Q: The target here is a WG repeat-containing protein from Gammaproteobacteria, possibly one domain of it, and the binder is a nanobody of 113 residues. I'd like to go through a set of mutations one by one, starting from these two chains.

Target sequence: RILINNNGVNLSENTFDDIRPFNPDIAVAKIGVYDKHKKIDYRYGYINTHGEWVIPATYTAASDFNNGFAVVSRDVKQIIINASGDITTIVPNKIKMEPLNNGYWLKTFLKNSKGKQISISNEIIKNKDEVVVKNVNPVLVAK

Starting nanobody sequence: DVQLQASGGGSVQAGGSLRLSCVASQNLDDFFQMGWYRQVPGSQRERVALIQGGFIKYAGSVEGRFTISRDNAKNSIYLQMNNLKPEDSAVYYCRASLYEIYWGQGTQVTVSS

Co-folded model of the target and the binder:
Amino acid sequence: RILINNNGVNLSENTFDDIRPFNPDIAVAKIGVYDKHKKIDYRYGYINTHGEWVIPATYTAASDFNNGFAVVSRDVKQIIINASGDITTIVPNKIKMEPLNNGYWLKTFLKNSKGKQISISNEIIKNKDEVVVKNVNPVLVAK
Amino acid sequence: DVQLQASGGGSVQAGGSLRLSCVASQNLDDFFQMGWYRQVPGSQRERVALIQGGFIKYAGSVEGRFTISRDNAKNSIYLQMNNLKPEDSAVYYCRASLYEIYWGQGTQVTVSS
């Protein structure tokens, strides 16, 4: 994929496997990872409106920014970054973070049961630390 | 455990140069992100330079004057600071991220007019 302006003029020398919508001046973009000409995976980063990398394509998953923060992954490890690309938080393995909207996040507490990650409870949080809604899910025990 | 040892600070006249060093207790390829930050008393730490894989980014105020680099054989990152200005005076910290966010101890840089 090639980034173009409203006049069909190329804005970047970079090419991408996909580009998500800008929000508003930054977008998630992904590139392929190849082994002997075979695409084996993707890497995600963030580009500006000129198609330049602002945050390098080093992550295996990436969310859109949610009020100045995004959640990205390196394999199974989740990481919170700010709009400048600084890593602000390393998410513990027993927690999953998902952005909602307008600064709200779904924080899910996980338990490893017989090699399987299961959800045991969750919270909706605002401003990174304000619990707004508290849910308690029963732990699912394998039968 | 991850340890970062920063050094190389000191006093210099405006227009001078200093080179900061940060030695990590393990291979630099283990870290997701490394960088240099600085703090003036009464302010928050601000990023000066970031290195992540082959990607390098500088604060606008130091771009063209400062250079971050790495030496994997010595488990070290460096900050070469040229054409120093009085406003560059601060405590400088190296930072790395892996399991957690790790900080080195600060090293004072003082630039006199």
């Amino acid at each position: 994929r090639i980034l173009i302006n409203n006049n069909g003029v190329n804005l970047s020398e970079n090419t991408f496997d996909d580009i998500r919508p800008f929000n508003p001046d930054i977008a998630v973009a992904k590139i392929g990872v190849y082994d002997k000409h075979k695409k084996i995976d993707y890497r995600y980063g963030y580009i500006n409106t000129h198609g330049e990398w602002v945050i390098p394509a080093t992550y295996t998953a990436a969310s859109d920014f949610n009020n100045g923060f995004a959640v990205v992954s390196r394999d199974v490890k989740q990481i919170i970054i700010n709009a400048s690309g600084d890593i602000t938080t390393i998410v513990p393995n027993k927690i999953k973070m998902e952005p909602l909207n307008n600064g709200y996040w779904l924080k899910t507490f996980l338990k490893n049961s017989k090699g399987k990650q299961i959800s045991i409870s969750n919270e909706i949080i605002k401003n990174k630390d304000e619990v707004v809604v508290k849910n308690v899910n029963p732990v699912l025990v394998a039968k | 455990d991850v340890q970062l040892q920063a050094s190389g600070g000191g006093s210099v006249q405006a227009g001078g140069s200093l080179r900061l060093s940060c030695v990590a207790s393990q291979n630099l390829d283990d870290f997701f992100q490394m960088g240099w930050y600085r703090q003036v008393p009464g302010s928050q730490r601000e990023r000066v330079a970031l290195i992540q894989g082959g990607f390098i980014k500088y604060a606008g105020s130091v771009e063209g004057r400062f250079t971050i680099s790495r030496d994997n054989a010595k488990n070290s990152i460096y900050l070469q600071m040229n054409n120093l200005k009085p406003e560059d005076s601060a405590v400088y910290y190296c930072r790395a991220s892996l399991y957690e966010i790790y900080w080195g101890q600060g090293t004072q840089v003082t630039v006199s007019s």

How does the starting design sit?

A: First, a caution: every structure and binding outcome discussed here is computed, and nothing has been measured. Residues are numbered sequentially along each chain, not by an antibody scheme.

In the model, all three CDR loops and part of the framework touch the target. In CDR1, the binder's Phe32 rests against target Arg74 and Ile79, while the Gln33 side chain hydrogen-bonds to the backbone of target Gly85 and Ile87. From the framework, Arg47 forms a salt bridge with target Asp86 and Tyr37 a hydrogen bond with it. In CDR2, Gln52 hydrogen-bonds to target Thr58 and Tyr59, and Phe55 sits against target Val54 and Pro56. In CDR3, the Arg95 side chain hydrogen-bonds to the backbone of target Ile87, Ser97 lies against Ile87, and Ile101 meets Thr88. That is our first baseline, and any mutant predicted to beat it takes its place.

Q: Take F32L, in CDR1. Would you expect it to help this binder engage the target?

A: Yes, it is predicted to help, and it becomes the new baseline. Phe32 lies against target Arg74 and Ile79; Leu32 keeps Arg74 and turns up against Ile87. A likely reason is that leucine stays greasy but is smaller than phenylalanine, which suits a spot lined by isoleucines. The binder's Lys57 also gains a hydrogen bond to the backbone of target Ser84.

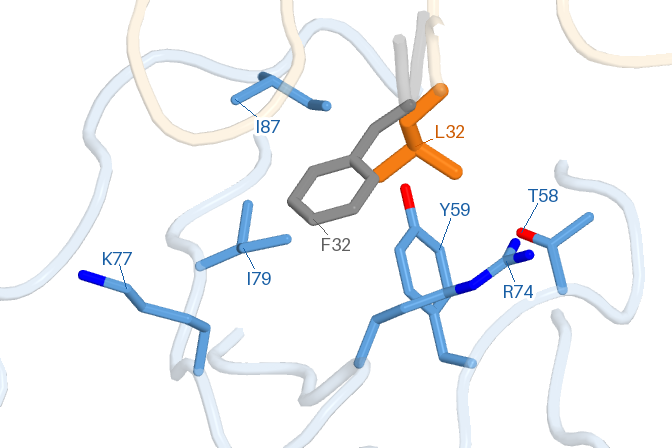
F32L close-up, with the old side chain in gray, the new one in orange and target residues, including Arg74, Ile79 and Ile87, in blue. Here and below, any dashes link polar atoms that lie close in one sampled model; some don't hold up in repeat predictions, and the text doesn't count them.

Q: Next is E100A, in CDR3. Which way does predicted binding move?

A: In neither direction: the prediction is about level, so the baseline stays. Glu100 only grazes target Ile90, and Ala100 does the same. Removing a charge that makes so little contact probably costs little. Around it, Tyr99 picks up contacts with Arg74, while Leu32 loses Ile87 and Lys57 loses its bond to Ser84, with no net effect on the prediction.

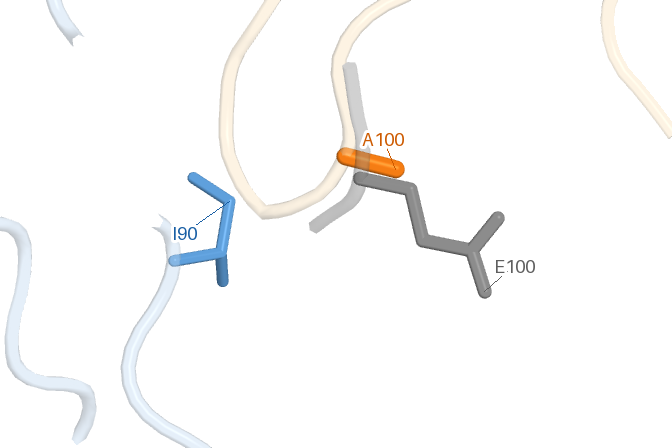
E100A close-up, with target Ile90 drawn.

Q: Now S97D, also in CDR3. Would you keep this mutant or drop it?

A: Drop it; binding is predicted to suffer badly. In the baseline, Ser97 lightly touches target Ile87. With Asp97 the model doesn't settle on a trustworthy placement, so the new contacts can't be read. A plausible reason is that a negative charge is poorly suited to a place beside a greasy isoleucine.

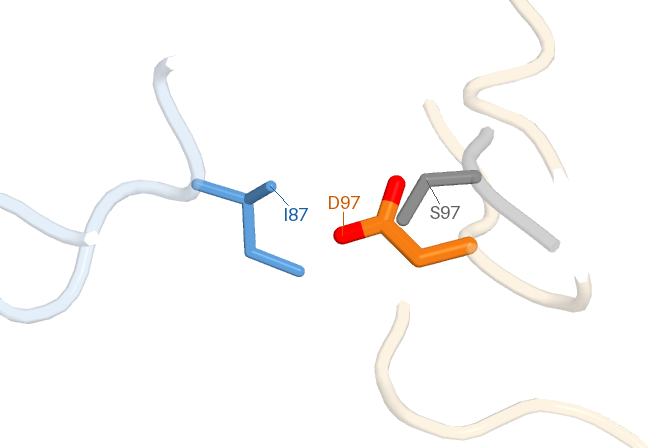
S97D close-up, with target Ile87 drawn.

Q: Say what S97G/Y99F, a pair of CDR3 mutations, does to the interaction with the target.

A: It is predicted to loosen it greatly, so the pair is not carried forward. Beforehand, Ser97 touches target Ile87 and Tyr99 grazes Lys77 and Ile90. Afterwards there is no reliable pose for either new residue. Glycine removes the Ser97 side chain and phenylalanine removes the tyrosine hydroxyl, but since they arrive together, the loss can't be assigned to one or the other.

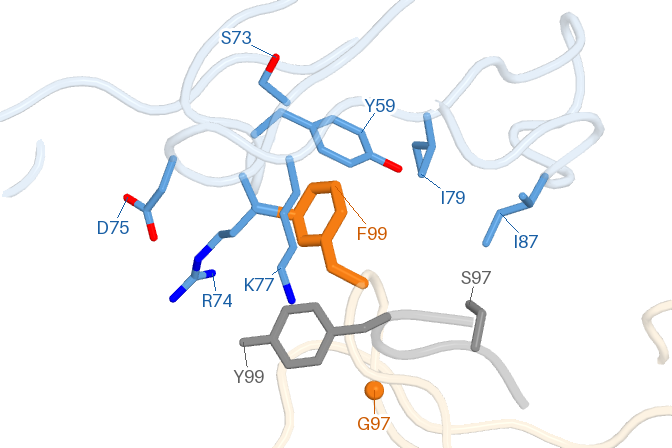
S97G/Y99F close-up, with target residues including Arg74, Lys77 and Ile87 drawn.

Q: What about Q33N/Y99K, one mutation in CDR1 and one in CDR3? Would you expect it to help engagement?

A: No, it is predicted to hinder engagement severely, and the baseline holds. Gln33 starts with side-chain hydrogen bonds to the backbone of target Gly85 and Ile87, and Tyr99 grazes Lys77 and Ile90. The mutant has no dependable pose. Asparagine is shorter than glutamine and may not keep those bonds, while Lys99 brings a positive charge near the target's own Lys77. Either change could contribute, and this mutant can't separate them.

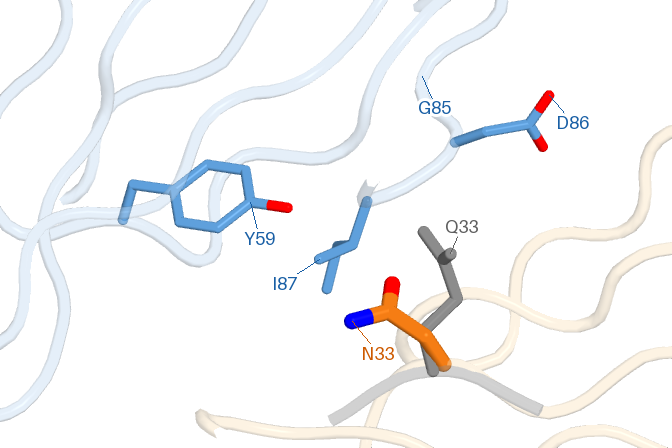
Q33N from the Q33N/Y99K mutant, laid onto the earlier design's pose, with target Tyr59, Gly85, Asp86 and Ile87 drawn.

Q: F55Y, in CDR2, adds one hydroxyl to an aromatic ring. Which direction does binding take?

A: Downward: binding is predicted to deteriorate, and Phe55 stays. In the baseline, Phe55 nestles against target Trp53, Val54 and Pro56. The model gives no trustworthy position for Tyr55. The added polar group is probably unwelcome against such a greasy patch.

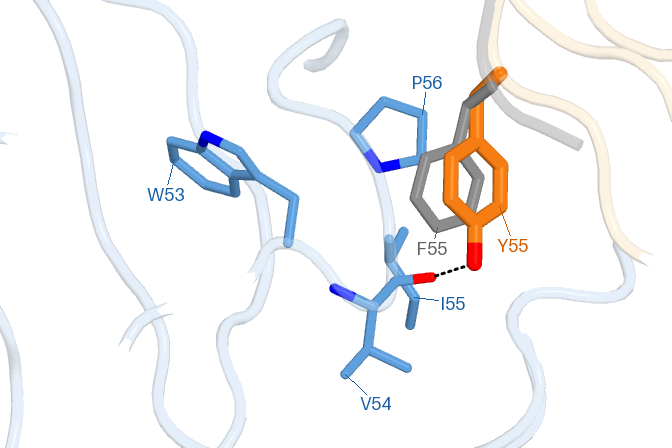
F55Y close-up, with target Trp53, Val54, Ile55 and Pro56 drawn.

Q: L32S/E100G changes CDR1 and CDR3 together. Keep it or drop it?

A: Drop it; the prediction is for weaker binding. Leu32 sits against target Arg74 and Ile87, whereas Ser32 only brushes Arg74. Residue 100 grazes Ile90 before and after. The binder's Asp29 gains a salt bridge with Arg74, yet the mutant still ranks lower. Losing the greasy side chain at 32 is a reasonable suspect, especially as E100A changes little, but glycine at 100 isn't tested alone.

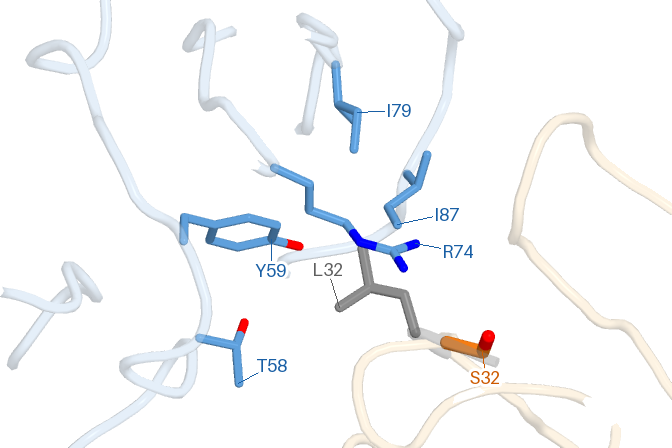
L32S from the L32S/E100G mutant, with target residues including Arg74, Ile79 and Ile87 drawn.

Q: Say what Y99D, in CDR3, does to the interaction.

A: It is predicted to tighten it, and Y99D joins F32L in the baseline. Both Tyr99 and Asp99 make only slight contact with target Lys77 and Ile90. The likely benefit is charge: a negative aspartate near a positive lysine. The binder's Leu50, in CDR2, also comes to rest against target Asp86.

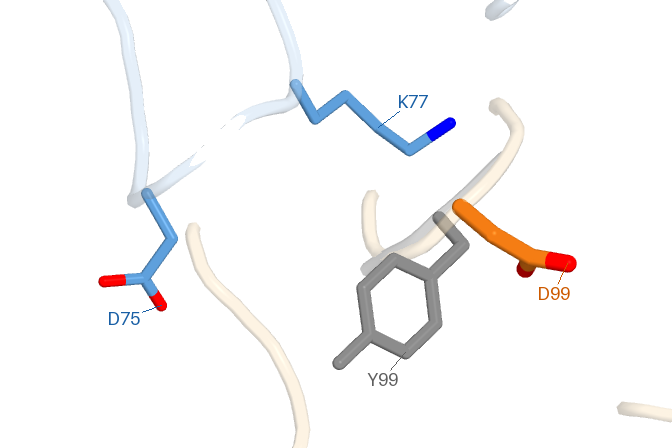
Y99D close-up, with target Asp75 and Lys77 drawn.

Q: K57L swaps a charged CDR2 side chain for a greasy one. Would you expect it to help?

A: No, it is predicted to hinder engagement strongly, so Lys57 remains. The Lys57 side chain hydrogen-bonds to the backbone of target Ser84; Leu57 can't, and only skims Val54 and Pro56. Several neighbors shift too: Leu32 loses Ile87, Leu50 loses Asp86 and Phe55 loses Val54. The lost bond may matter, but E100A loses it as well without a predicted penalty, so it can't be the whole explanation.

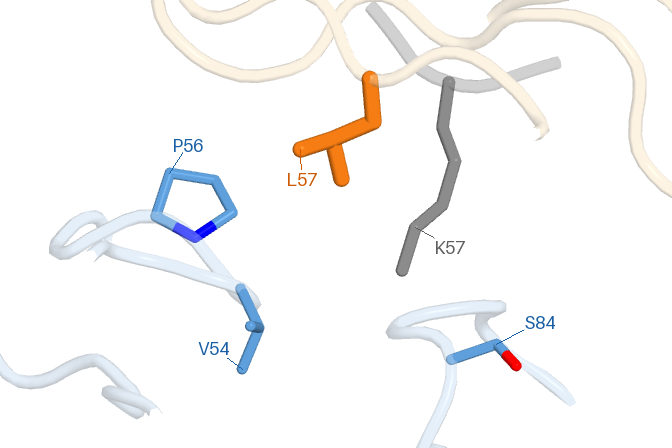
K57L close-up, with target Val54, Pro56 and Ser84 drawn.

Q: For E100D, in CDR3, which way does binding change?

A: No directional change is predicted, and the baseline stands. Asp100 grazes target Ile90 just as Glu100 does, and the negative charge is kept. Ser97 and Ile101 gain contacts with Ile87 and Thr88, while Leu50 loses Asp86. As with E100A, this position looks tolerant.

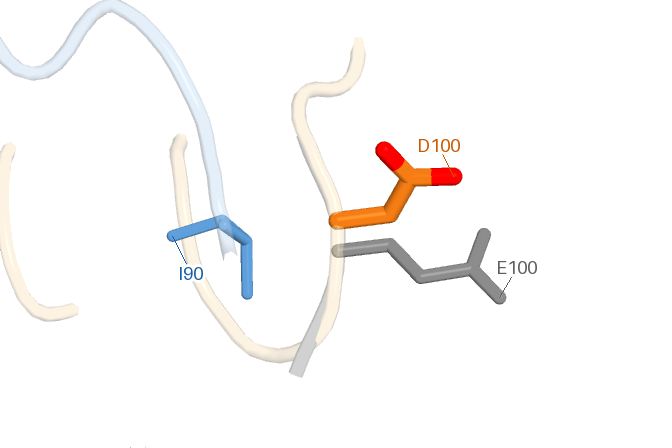
E100D close-up, with target Ile90 drawn.

Q: Would you keep or drop D99W, which puts a large aromatic at the CDR3 position now held by aspartate?

A: Drop it; binding is predicted to weaken. Asp99 barely meets target Lys77, while Trp99 lies firmly against it. More contact doesn't bring a better prediction here, perhaps because tryptophan lacks the negative charge that complements lysine. Leu50 also loses its contact with Asp86.

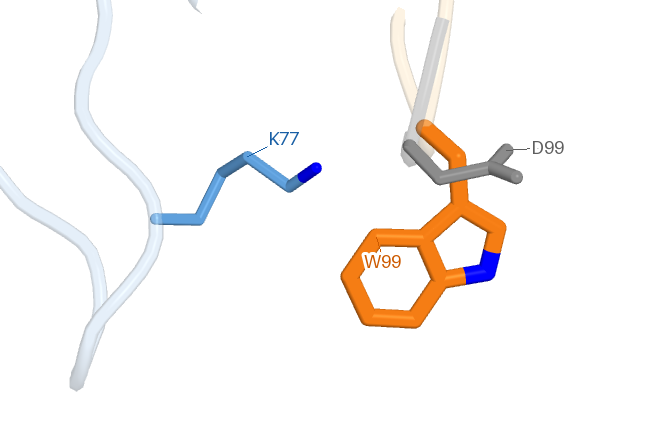
D99W close-up, with target Lys77 drawn.

Q: Say what L28I/G54S, in CDR1 and CDR2, does to the interaction.

A: The prediction is that it tightens, and both mutations enter the baseline. Neither position has a steady contact with the target before or after. Elsewhere, Ser97 gains contact with target Ile87, while Lys57 loses its bond to Ser84. The contacts don't explain the gain, and the two mutations can't be credited separately.

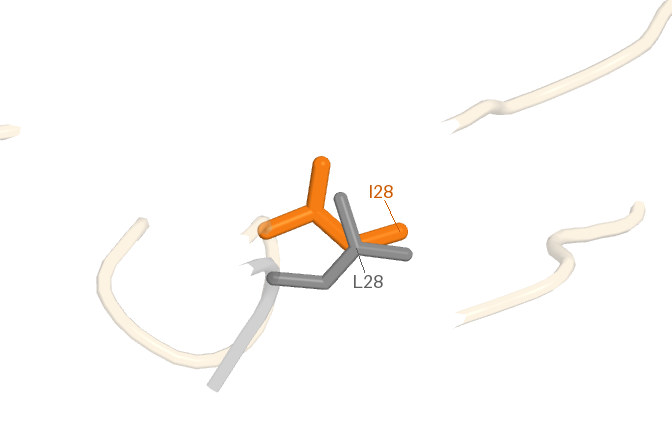
L28I from the L28I/G54S mutant, where no target residue is close enough to be drawn.

Q: Back in CDR3, would you expect S97A to help?

A: No, predicted engagement seems unaffected, so Ser97 stays. Both Ser97 and Ala97 rest against target Ile87. Alanine is small and uncharged, like serine, and the hydroxyl appears dispensable.

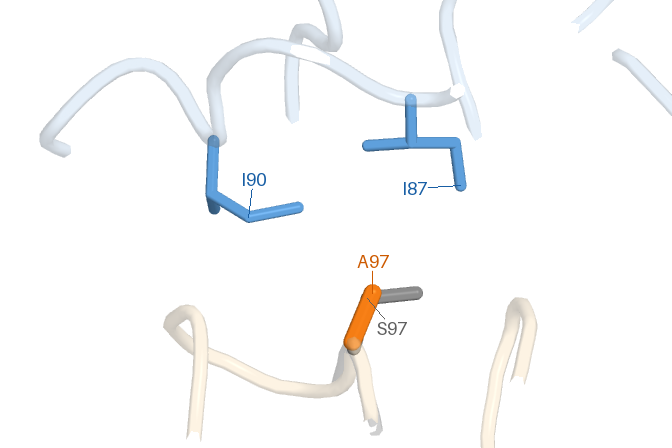
S97A close-up, with target Ile87 and Ile90 drawn.

Q: And if S97A is combined with I101V, also in CDR3, which way does binding go?

A: Neither way; the pair is predicted to match the baseline, which is retained. Ala97 keeps contact with target Ile87. Val101, slightly smaller than isoleucine but just as greasy, still skims Ile87, Thr88 and Ile90, losing only a light touch on Thr89. Tyr37 and Arg47 gain hydrogen bonds to Asp86 and the Ser84 backbone, while Leu50 lets go of Asp86.

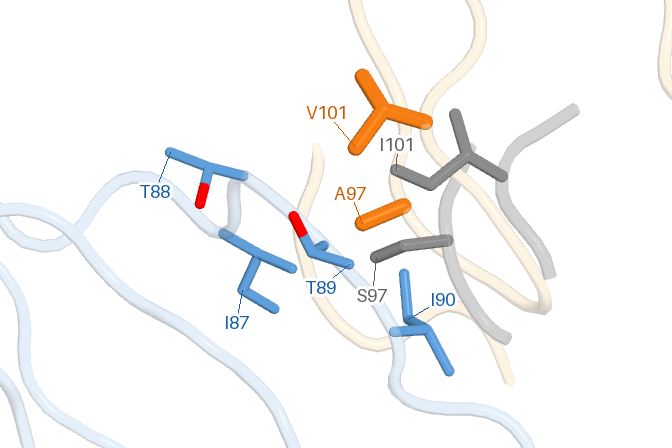
S97A/I101V close-up, with target Ile87, Thr88, Thr89 and Ile90 drawn.

Q: M34L is in CDR1. Keep it or drop it?

A: Drop it; binding is predicted to suffer. Neither Met34 nor Leu34 has a steady contact with the target, so any effect must be indirect. Leu50 loses target Asp86 while Arg47 gains contact with it, but that exchange doesn't clearly account for the decline.

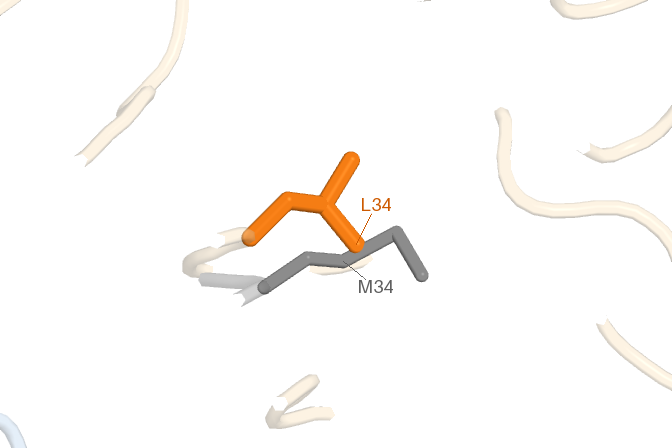
M34L close-up, where no target residue is close enough to be drawn.

Q: So which design comes out on top?

A: The one carrying L28I, F32L, G54S and Y99D. It is predicted to bind far better than the starting design, though its modelled interface earns only moderate confidence.

Best design sequence: DVQLQASGGGSVQAGGSLRLSCVASQNIDDFLQMGWYRQVPGSQRERVALIQGSFIKYAGSVEGRFTISRDNAKNSIYLQMNNLKPEDSAVYYCRASLDEIYWGQGTQVTVSS

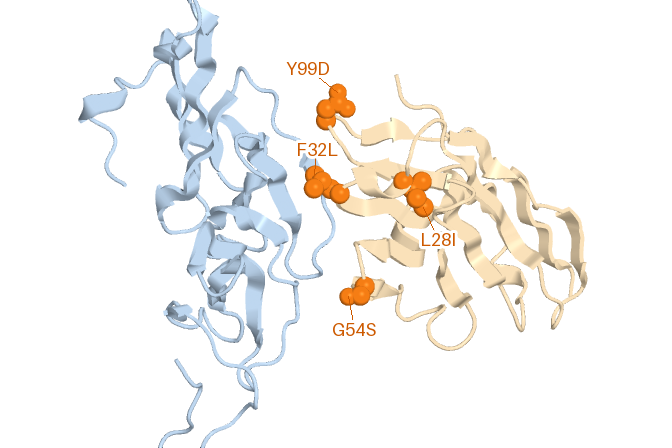
The whole final complex, with the target in pale blue, the binder in pale orange and the side chains that differ from the start as orange spheres.

Q: What does this target want from a binder, then?

A: The predictions favor a greasy, mid-sized side chain at 32, where leucine meets target Arg74, Ile79 and Ile87; phenylalanine ranks lower, and serine does too, though only alongside E100G. At 55 they favor a purely greasy aromatic against Val54 and Pro56, without tyrosine's hydroxyl.

Polar side chains hold the middle. Gln33 and Arg95 bond to the backbone around Gly85 and Ile87, Gln52 reaches Thr58 and Tyr59, and Arg47 pairs with Asp86. Of these, only Gln33 is mutated, and only together with Y99K, so keeping them is sensible rather than proven.

At 97, something small and uncharged is favored beside Ile87: serine and alanine are level, aspartate is strongly disfavored, and glycine is untested alone. At 99, near Lys77, a negative charge is favored over tyrosine or tryptophan; lysine and phenylalanine appear only in poorly ranked pairs. Lys57 is best left alone, even though its bond to Ser84 is absent from the final model. Position 100 tolerates alanine or aspartate, and valine at 101 looks acceptable alongside S97A.

Finally, residues away from the interface still count: M34L is predicted to hurt and L28I/G54S to help, for reasons the contacts don't reveal.